# Point mutations in a nanobody against a bacterial Mth938-like domain-containing protein

Target, a bacterial Mth938-like domain-containing protein: MRIDFYSFGEVVINGKKYTSDVIIFPNKVNSSWWRKEGHELNMEDIKGIIEAAPKVLIVGTGAFGYVEVKQEVKEFLKSNNIELIAEPTDKSCKLYNEKFQAEEQVIAALHLTC

Starting nanobody (VHH): EVQLLESGGGLVQPGGSLRLSCAASGRTSGIDAMAWFRQAPGKERELVSEIDSGGRTGYADSVKGRFTISRDNSKNTLYLQMNSLKPEDTAVYYCNAIVRADRRDYTYWGQGTLVTVSS

Predicted complex (target, then binder):
């Protein structure tokens, strides 16, 4: 799936607009992605991603990069040979499209606001 | 519901300073982050600065070193101290709040306050 547009609080994916945090899978978007801690990414937040077993996980960490990927998550991804890229969300969108166009097995988890 | 009211805008000469305030009322206990945005005539609204519930701050490159965001939780008020103002800082400044509730993020905006930087 391709990201057409991102701005604060909004992303357009394959022509459809989303205004809440999303996970972009190869063939679907989870439009109800919720993290208990708004500025953390914990193991419970990535269960569906783990099941999909991507080669690359891109995390959009918000407008100024405030979402902290917790150490337990980093260690788990490394142990499972999943490359983690965590960047502010505007940069993450560009990196996702690059990897998607290169036909890499990539999933994006995007925090759209602060 | 959260209501946001900005104040402190006005006319100032280049090099001058202003302090913007944003008073938050209503269900403010759920506020996860607050931010200042601005919109210059004929331009899109842009993020200027943000502060999260833990006090971490972020700034657009164009204002770093000149603007300081802060929050007084006892008064539910967000501030933006703007120093060394330039004509390109002329805009309507908007207060923004993000509330996390009911497994959703809710965004609230104020009405805006006009800042004009001109000789």
């Amino acid at each position: 799936m391709r990201i057409d547009f991102y701005s604060f609080g909004e992303v357009v994916i394959n022509g459809k607009k989303y205004t809440s945090d999303v996970i972009i899978f190869p063939n679907k978007v989870n439009s109800s992605w919720w993290r208990k801690e708004g500025h953390e990414l914990n193991m419970e937040d990535i269960k569906g991603i783990i099941e999909a077993a991507p080669k690359v996980l891109i995390v959009g960490t918000g407008a100024f990069g405030y979402v902290e990927v917790k150490q337990e998550v980093k260690e788990f991804l490394k142990s499972n040979n999943i490359e983690l890229i965590a960047e502010p969300t505007d940069k993450s969108c560009k990196l996702y499209n690059e990897k998607f166009q290169a036909e890499e097995q990539v999933i994006a988890a995007l925090h759209l606001t602060c | 519901e959260v209501q946001l009211l900005e104040s402190g805008g006005g006319l100032v000469q280049p090099g001058g300073s202003l302090r913007l305030s944003c008073a938050a009322s209503g269900r403010t206990s759920g506020i996860d982050a607050m931010a200042w945005f601005r919109q210059a005539p004929g331009k899109e609204r842009e993020l200027v600065s943000e502060i999260d519930s833990g006090g971490r701050t972020g700034y657009a490159d164009s204002v770093k070193g000149r603007f300081t965001i802060s929050r007084d939780n006892s008064k539910n008020t967000l501030y933006l101290q703007m120093n060394s103002l330039k004509p390109e800082d002329t805009a309507v400044y908007y207060c923004n709040a993000i509330v996390r509730a009911d497994r959703r993020d809710y965004t609230y905006w104020g009405q805006g306050t006009l800042v004009t930087v001109s000789s």

The target site consists mostly of loops: Phe8, Asp21, Trp34 to His39, Ala63 to Tyr66, Thr113 and Cys114, with His111 on a strand. Initially, the nanobody's CDR2 lies against target His39, Phe64, Tyr66 and Cys114, and CDR1 also meets Cys114. CDR3 reaches Phe8, Thr113 and the Trp34 loop, while framework residues cover Phe8 and Phe64.

All structures and effects on binding are computed, so they are plausible estimates and not measurements. Each step mutates the parent sequence, the best nanobody so far. Numbering is sequential and follows no antibody scheme.

## Aspartate 52 to isoleucine

The first step changes aspartate 52 to isoleucine in CDR2. The predicted outcome is a large gain of affinity. Both side chains rest against target His39 and Tyr66. A hydrocarbon probably suits these rings better than a carboxylate, which is costly to withdraw from water. Ile52 enters the parent sequence.

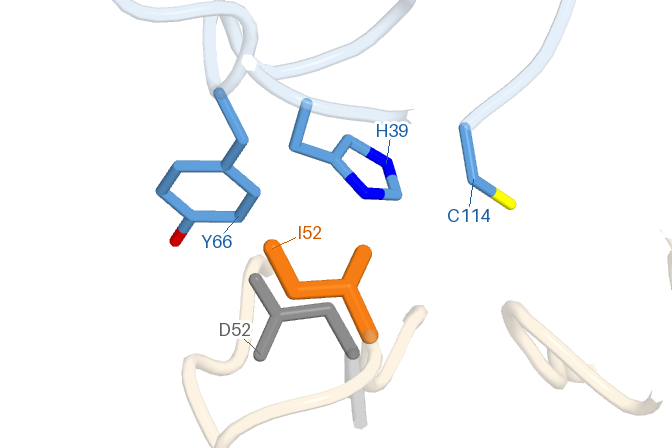
Aspartate 52 (gray) to isoleucine (orange), with target His39, Tyr66 and Cys114 in blue. Throughout, dashed lines are the polar contacts of just the one model drawn; the text counts only contacts that most of the models share.

## Aspartate 32 to arginine

Consider aspartate 32 to arginine in CDR1, which is predicted to worsen binding. Asp32 only grazes target Gly38 and His39, whereas arginine hydrogen-bonds to His39. However, binder Arg100 loses its packing against Gly38, which may outweigh the new bond. Asp32 stays.

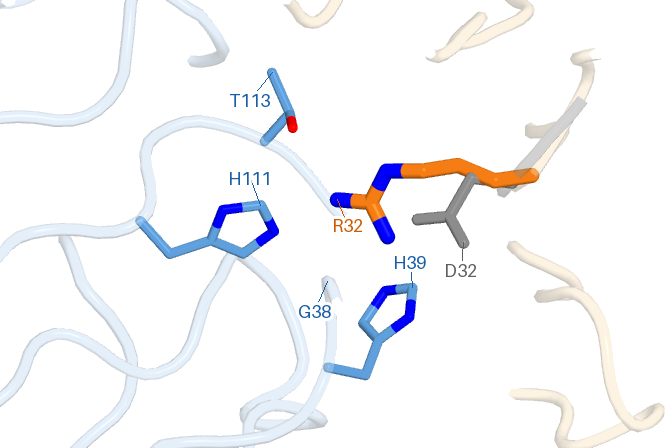
Aspartate 32 to arginine, with target Gly38, His39, His111 and Thr113.

## Threonine 57 to alanine

Mutating threonine 57 to alanine in CDR2 strengthens modelled binding. Either residue hydrogen-bonds to target Tyr66 through its backbone, so the contacts do not explain the gain. Removing a branched side chain may help the backbone settle. Ala57 is carried forward.

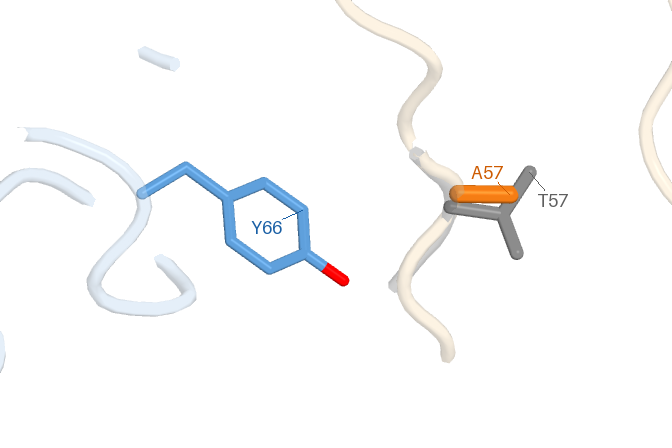
Threonine 57 to alanine, with target Tyr66.

## Tyrosine 106 to arginine

Where tyrosine 106 is changed to arginine in CDR3, predicted affinity is essentially preserved. Neither residue holds a lasting contact with the target, so the added charge has no evident partner there. Tyr106 is retained.

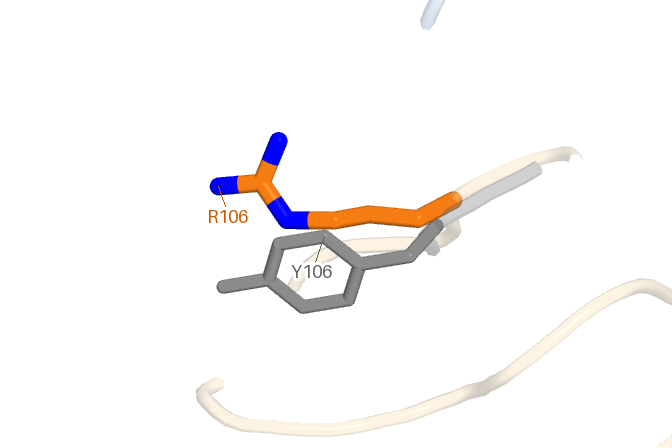
Tyrosine 106 to arginine, with no target residue near enough to draw.

## Tyrosine 59 to glutamate

Tyrosine 59 to glutamate, in CDR2, is a predicted winner for binding the target. Both residues only brush target Phe64, leaving the gain unexplained by contacts. A smaller, charged side chain may suit this interface edge better than an aromatic ring. Glu59 joins Ile52 and Ala57 in the parent sequence.

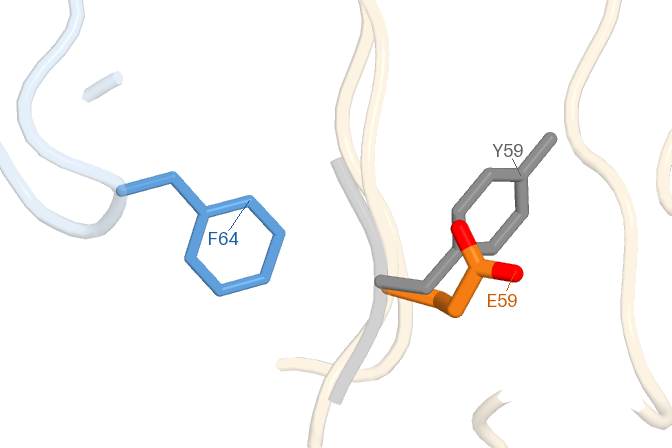
Tyrosine 59 to glutamate, with target Phe64.

## Tyrosine 106 to arginine, alongside Glu59

This step repeats tyrosine 106 to arginine on the updated parent sequence. The predicted outcome is no appreciable change in affinity. This CDR3 position again lacks a stable target contact with either side chain, and the mutation is not kept.

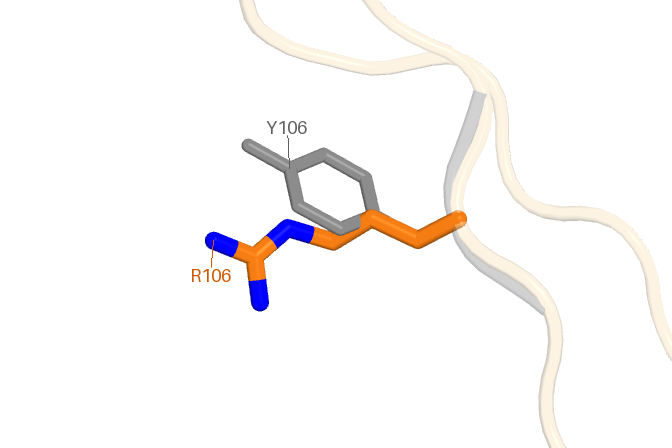
Tyrosine 106 to arginine, with no target residue in drawing range.

## Glycine 30 to serine

Consider glycine 30 to serine in CDR1, which tends to leave computed binding alone. Neither residue engages the target consistently, and the loop appears to accept a small polar side chain without benefit. Gly30 remains.

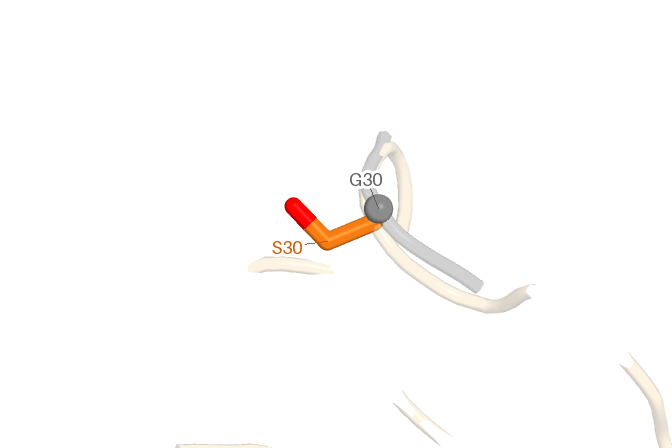
Glycine 30 to serine, with no target residue close enough to show.

## Alanine 57 to glycine

Mutating alanine 57 to glycine in CDR2 leaves predicted binding about as it is. The backbone hydrogen bond to target Tyr66 persists. Alanine's methyl group thus seems dispensable, suggesting that the earlier gain comes from removing threonine's branched, polar side chain. The parent sequence keeps Ala57.

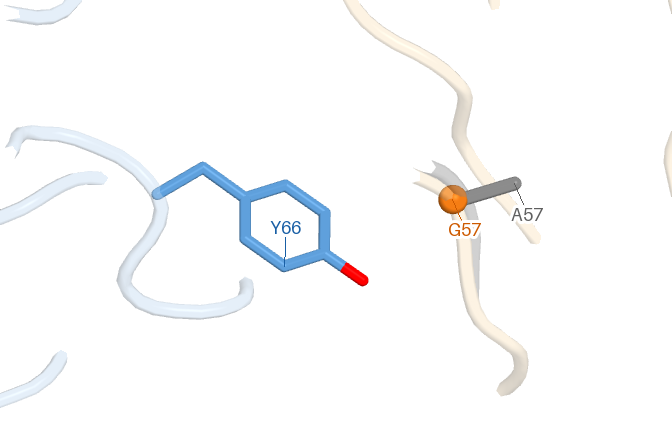
Alanine 57 to glycine, with target Tyr66.

## Isoleucine 52 to valine

Where isoleucine 52 is shortened to valine in CDR2, expected affinity holds roughly level. Valine maintains the packing against target His39 and Tyr66 and also meets Cys114, without a clear advantage. Either branched hydrophobic residue apparently serves here. Ile52 stays.

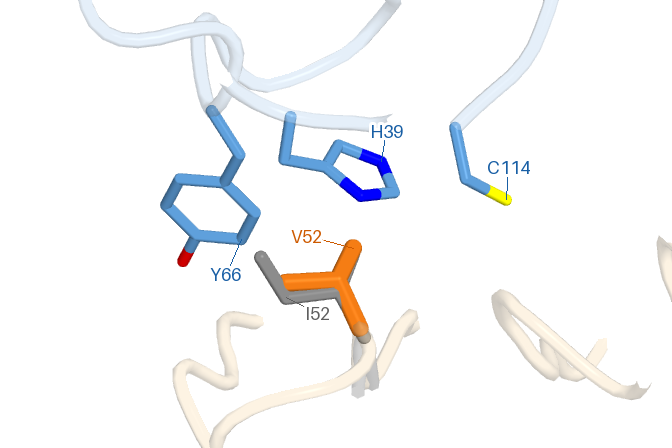
Isoleucine 52 to valine, with target His39, Tyr66 and Cys114.

## Alanine 33 to valine

Alanine 33 to valine, in CDR1, is a predicted loser for binding by a wide margin. Both residues sit against target Cys114. However, the hydrogen bond that binder Asp32 now makes to target His39 in the parent sequence is lost. Valine probably crowds a tight space and disturbs its neighbor, and it is rejected.

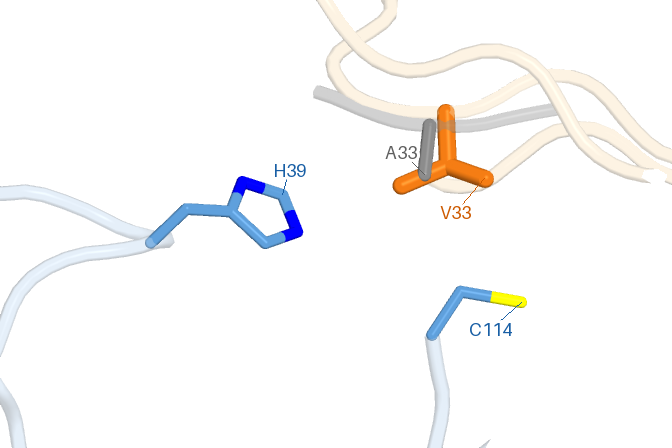
Alanine 33 to valine, with target His39 and Cys114.

## Asparagine 96 to serine

This step changes asparagine 96 to serine in CDR3. The predicted outcome is essentially unchanged affinity. Asparagine lightly touches target Phe8 and Cys114, while serine has no persistent contact, so those touches probably contribute little. Asn96 is retained.

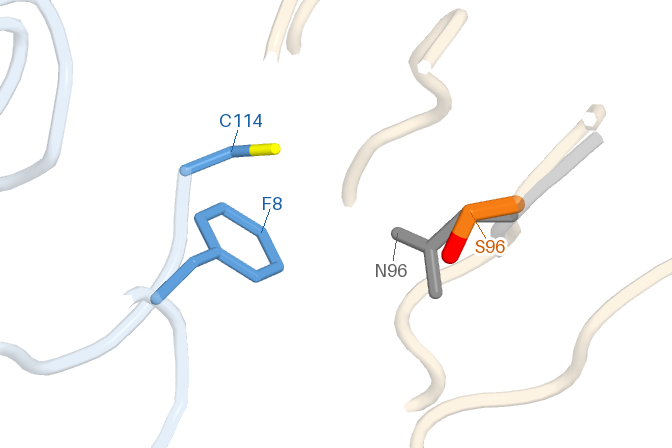
Asparagine 96 to serine, with target Phe8 and Cys114.

## Isoleucine 52 to aspartate

Consider isoleucine 52 to aspartate, a CDR2 reversion that greatly worsens modelled binding. Aspartate still lies against target His39 but gives up Tyr66, and binder Asp32 loses its hydrogen bond to His39. Together with the first step and the valine variant, this supports a preference for nonpolar side chains here. Ile52 remains.

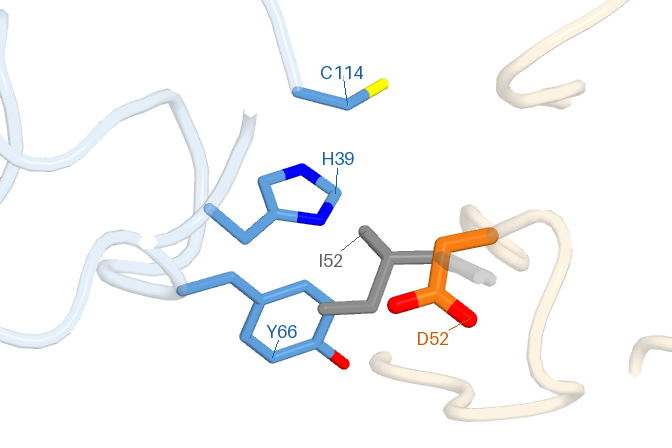
Isoleucine 52 to aspartate, with target His39, Tyr66 and Cys114.

## Alanine 35 to methionine

Mutating alanine 35 to methionine in CDR1 weakens predicted binding. Alanine scarcely reaches target Cys114, whereas methionine presses against both Phe8 and Cys114. Binder Ala33 meanwhile loses its own contact with Cys114, suggesting that the longer side chain displaces a better fit. The mutation is discarded.

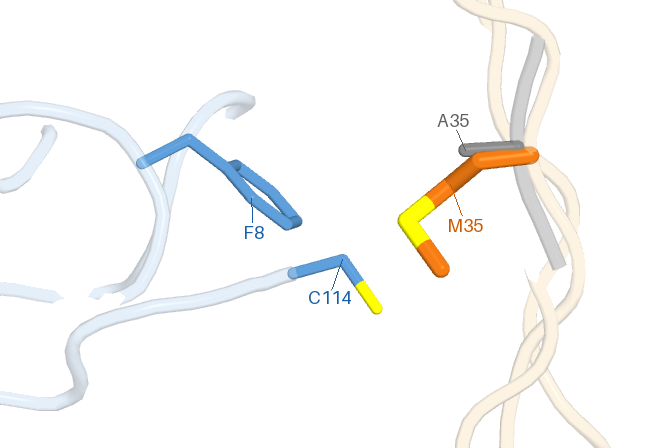
Alanine 35 to methionine, with target Phe8 and Cys114.

## Alanine 101 to methionine

Where alanine 101 is changed to methionine in CDR3, computed affinity is largely preserved. Both residues make only glancing contact with target Trp34, so the extra hydrophobic length appears to go unused. Ala101 stays.

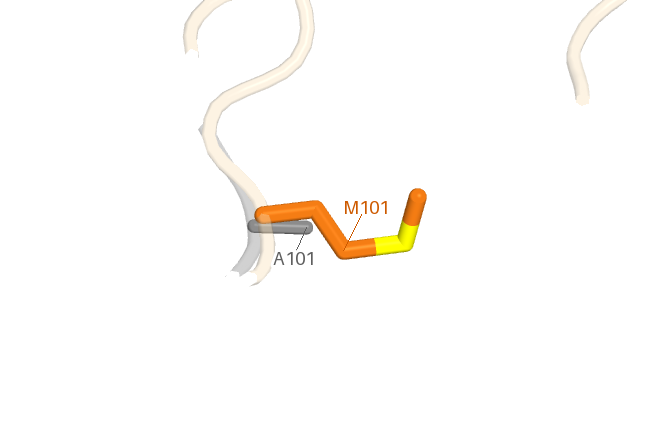
Alanine 101 to methionine, with no target residue near enough to draw.

## Glutamate 59 to tryptophan

Glutamate 59 to tryptophan, in CDR2, counts as a predicted loss for binding. Despite its large ring system, tryptophan only skims target Phe64, as glutamate does. The contacts offer no explanation, although both aromatic residues tried here fare worse than glutamate. Glu59 is kept.

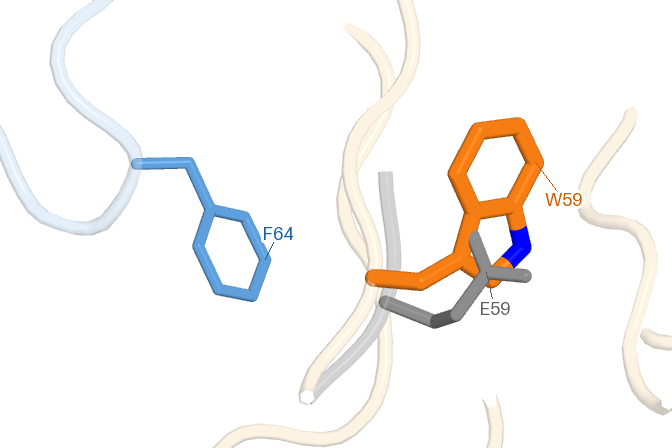
Glutamate 59 to tryptophan, with target Phe64.

## Alanine 35 to leucine

This step changes alanine 35 to leucine in CDR1. The predicted outcome is a loss of affinity. Leucine trades a faint contact with target Cys114 for packing against Phe8, and the hydrogen bond from binder Asp32 to target His39 disappears. As with methionine, added bulk seems to upset nearby CDR1 contacts. Ala35 remains.

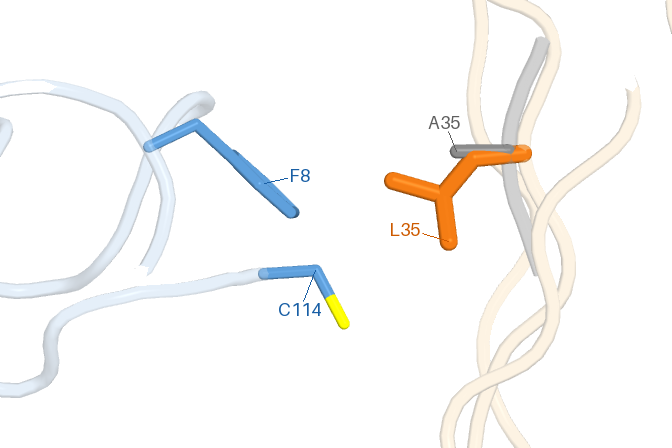
Alanine 35 to leucine, with target Phe8 and Cys114.

## The resulting nanobody

Best sequence overall: EVQLLESGGGLVQPGGSLRLSCAASGRTSGIDAMAWFRQAPGKERELVSEIISGGRAGEADSVKGRFTISRDNSKNTLYLQMNSLKPEDTAVYYCNAIVRADRRDYTYWGQGTLVTVSS

This design carries aspartate 52 to isoleucine, threonine 57 to alanine and tyrosine 59 to glutamate, all in CDR2. It is predicted to bind far better than the starting nanobody, and its interface is modelled with confidence.

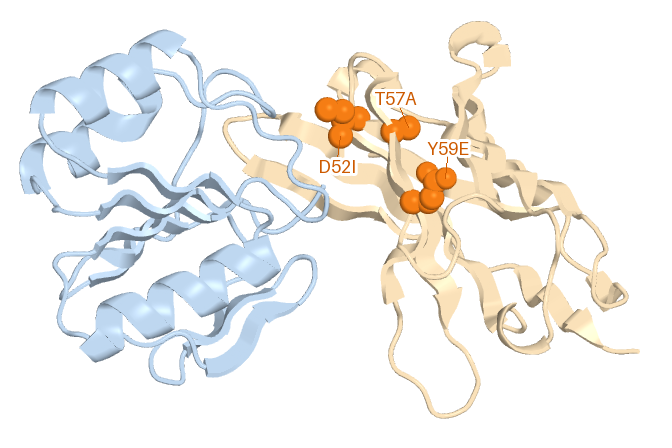
The final complex, with the target pale blue, the nanobody pale orange and its mutated side chains Ile52, Ala57 and Glu59 as orange spheres.

## What the target wants from a binder

In the predictions, CDR2 carries much of the interface. Binder Glu50, Ile52 and Arg56 pack around target Tyr66, which also hydrogen-bonds to the backbone of Ala57 and Gly58. The clearest preference is for a branched hydrophobic residue at binder position 52, either isoleucine or valine. Alanine or glycine is favored at 57 and glutamate at 59, for less certain reasons. In CDR1, the predictions favor alanine at 33 and 35, near target Cys114, and aspartate over arginine at 32, beside target His39.

Other contacts are modelled but untested by mutation. Binder Phe37, Leu47 and Ile98 provide hydrophobic cover for target Phe8, Phe64 and Thr113, respectively. Binder Arg100 and Arg103 lie against target Trp34, and Arg100 hydrogen-bonds to the backbone of target Arg35 and Lys36. Binder Asp105 remains near target Asp21, a possible repulsion.

The predictions disfavor aspartate at binder position 52, threonine at 57, aromatic residues at 59 and added bulk at 33 or 35. The mutations tried at 30, 96, 101 and 106 make little difference. A new contact is not enough on its own: at 32 and 35, the larger side chains each gain contact with the target while a contact elsewhere is lost, and predicted binding falls.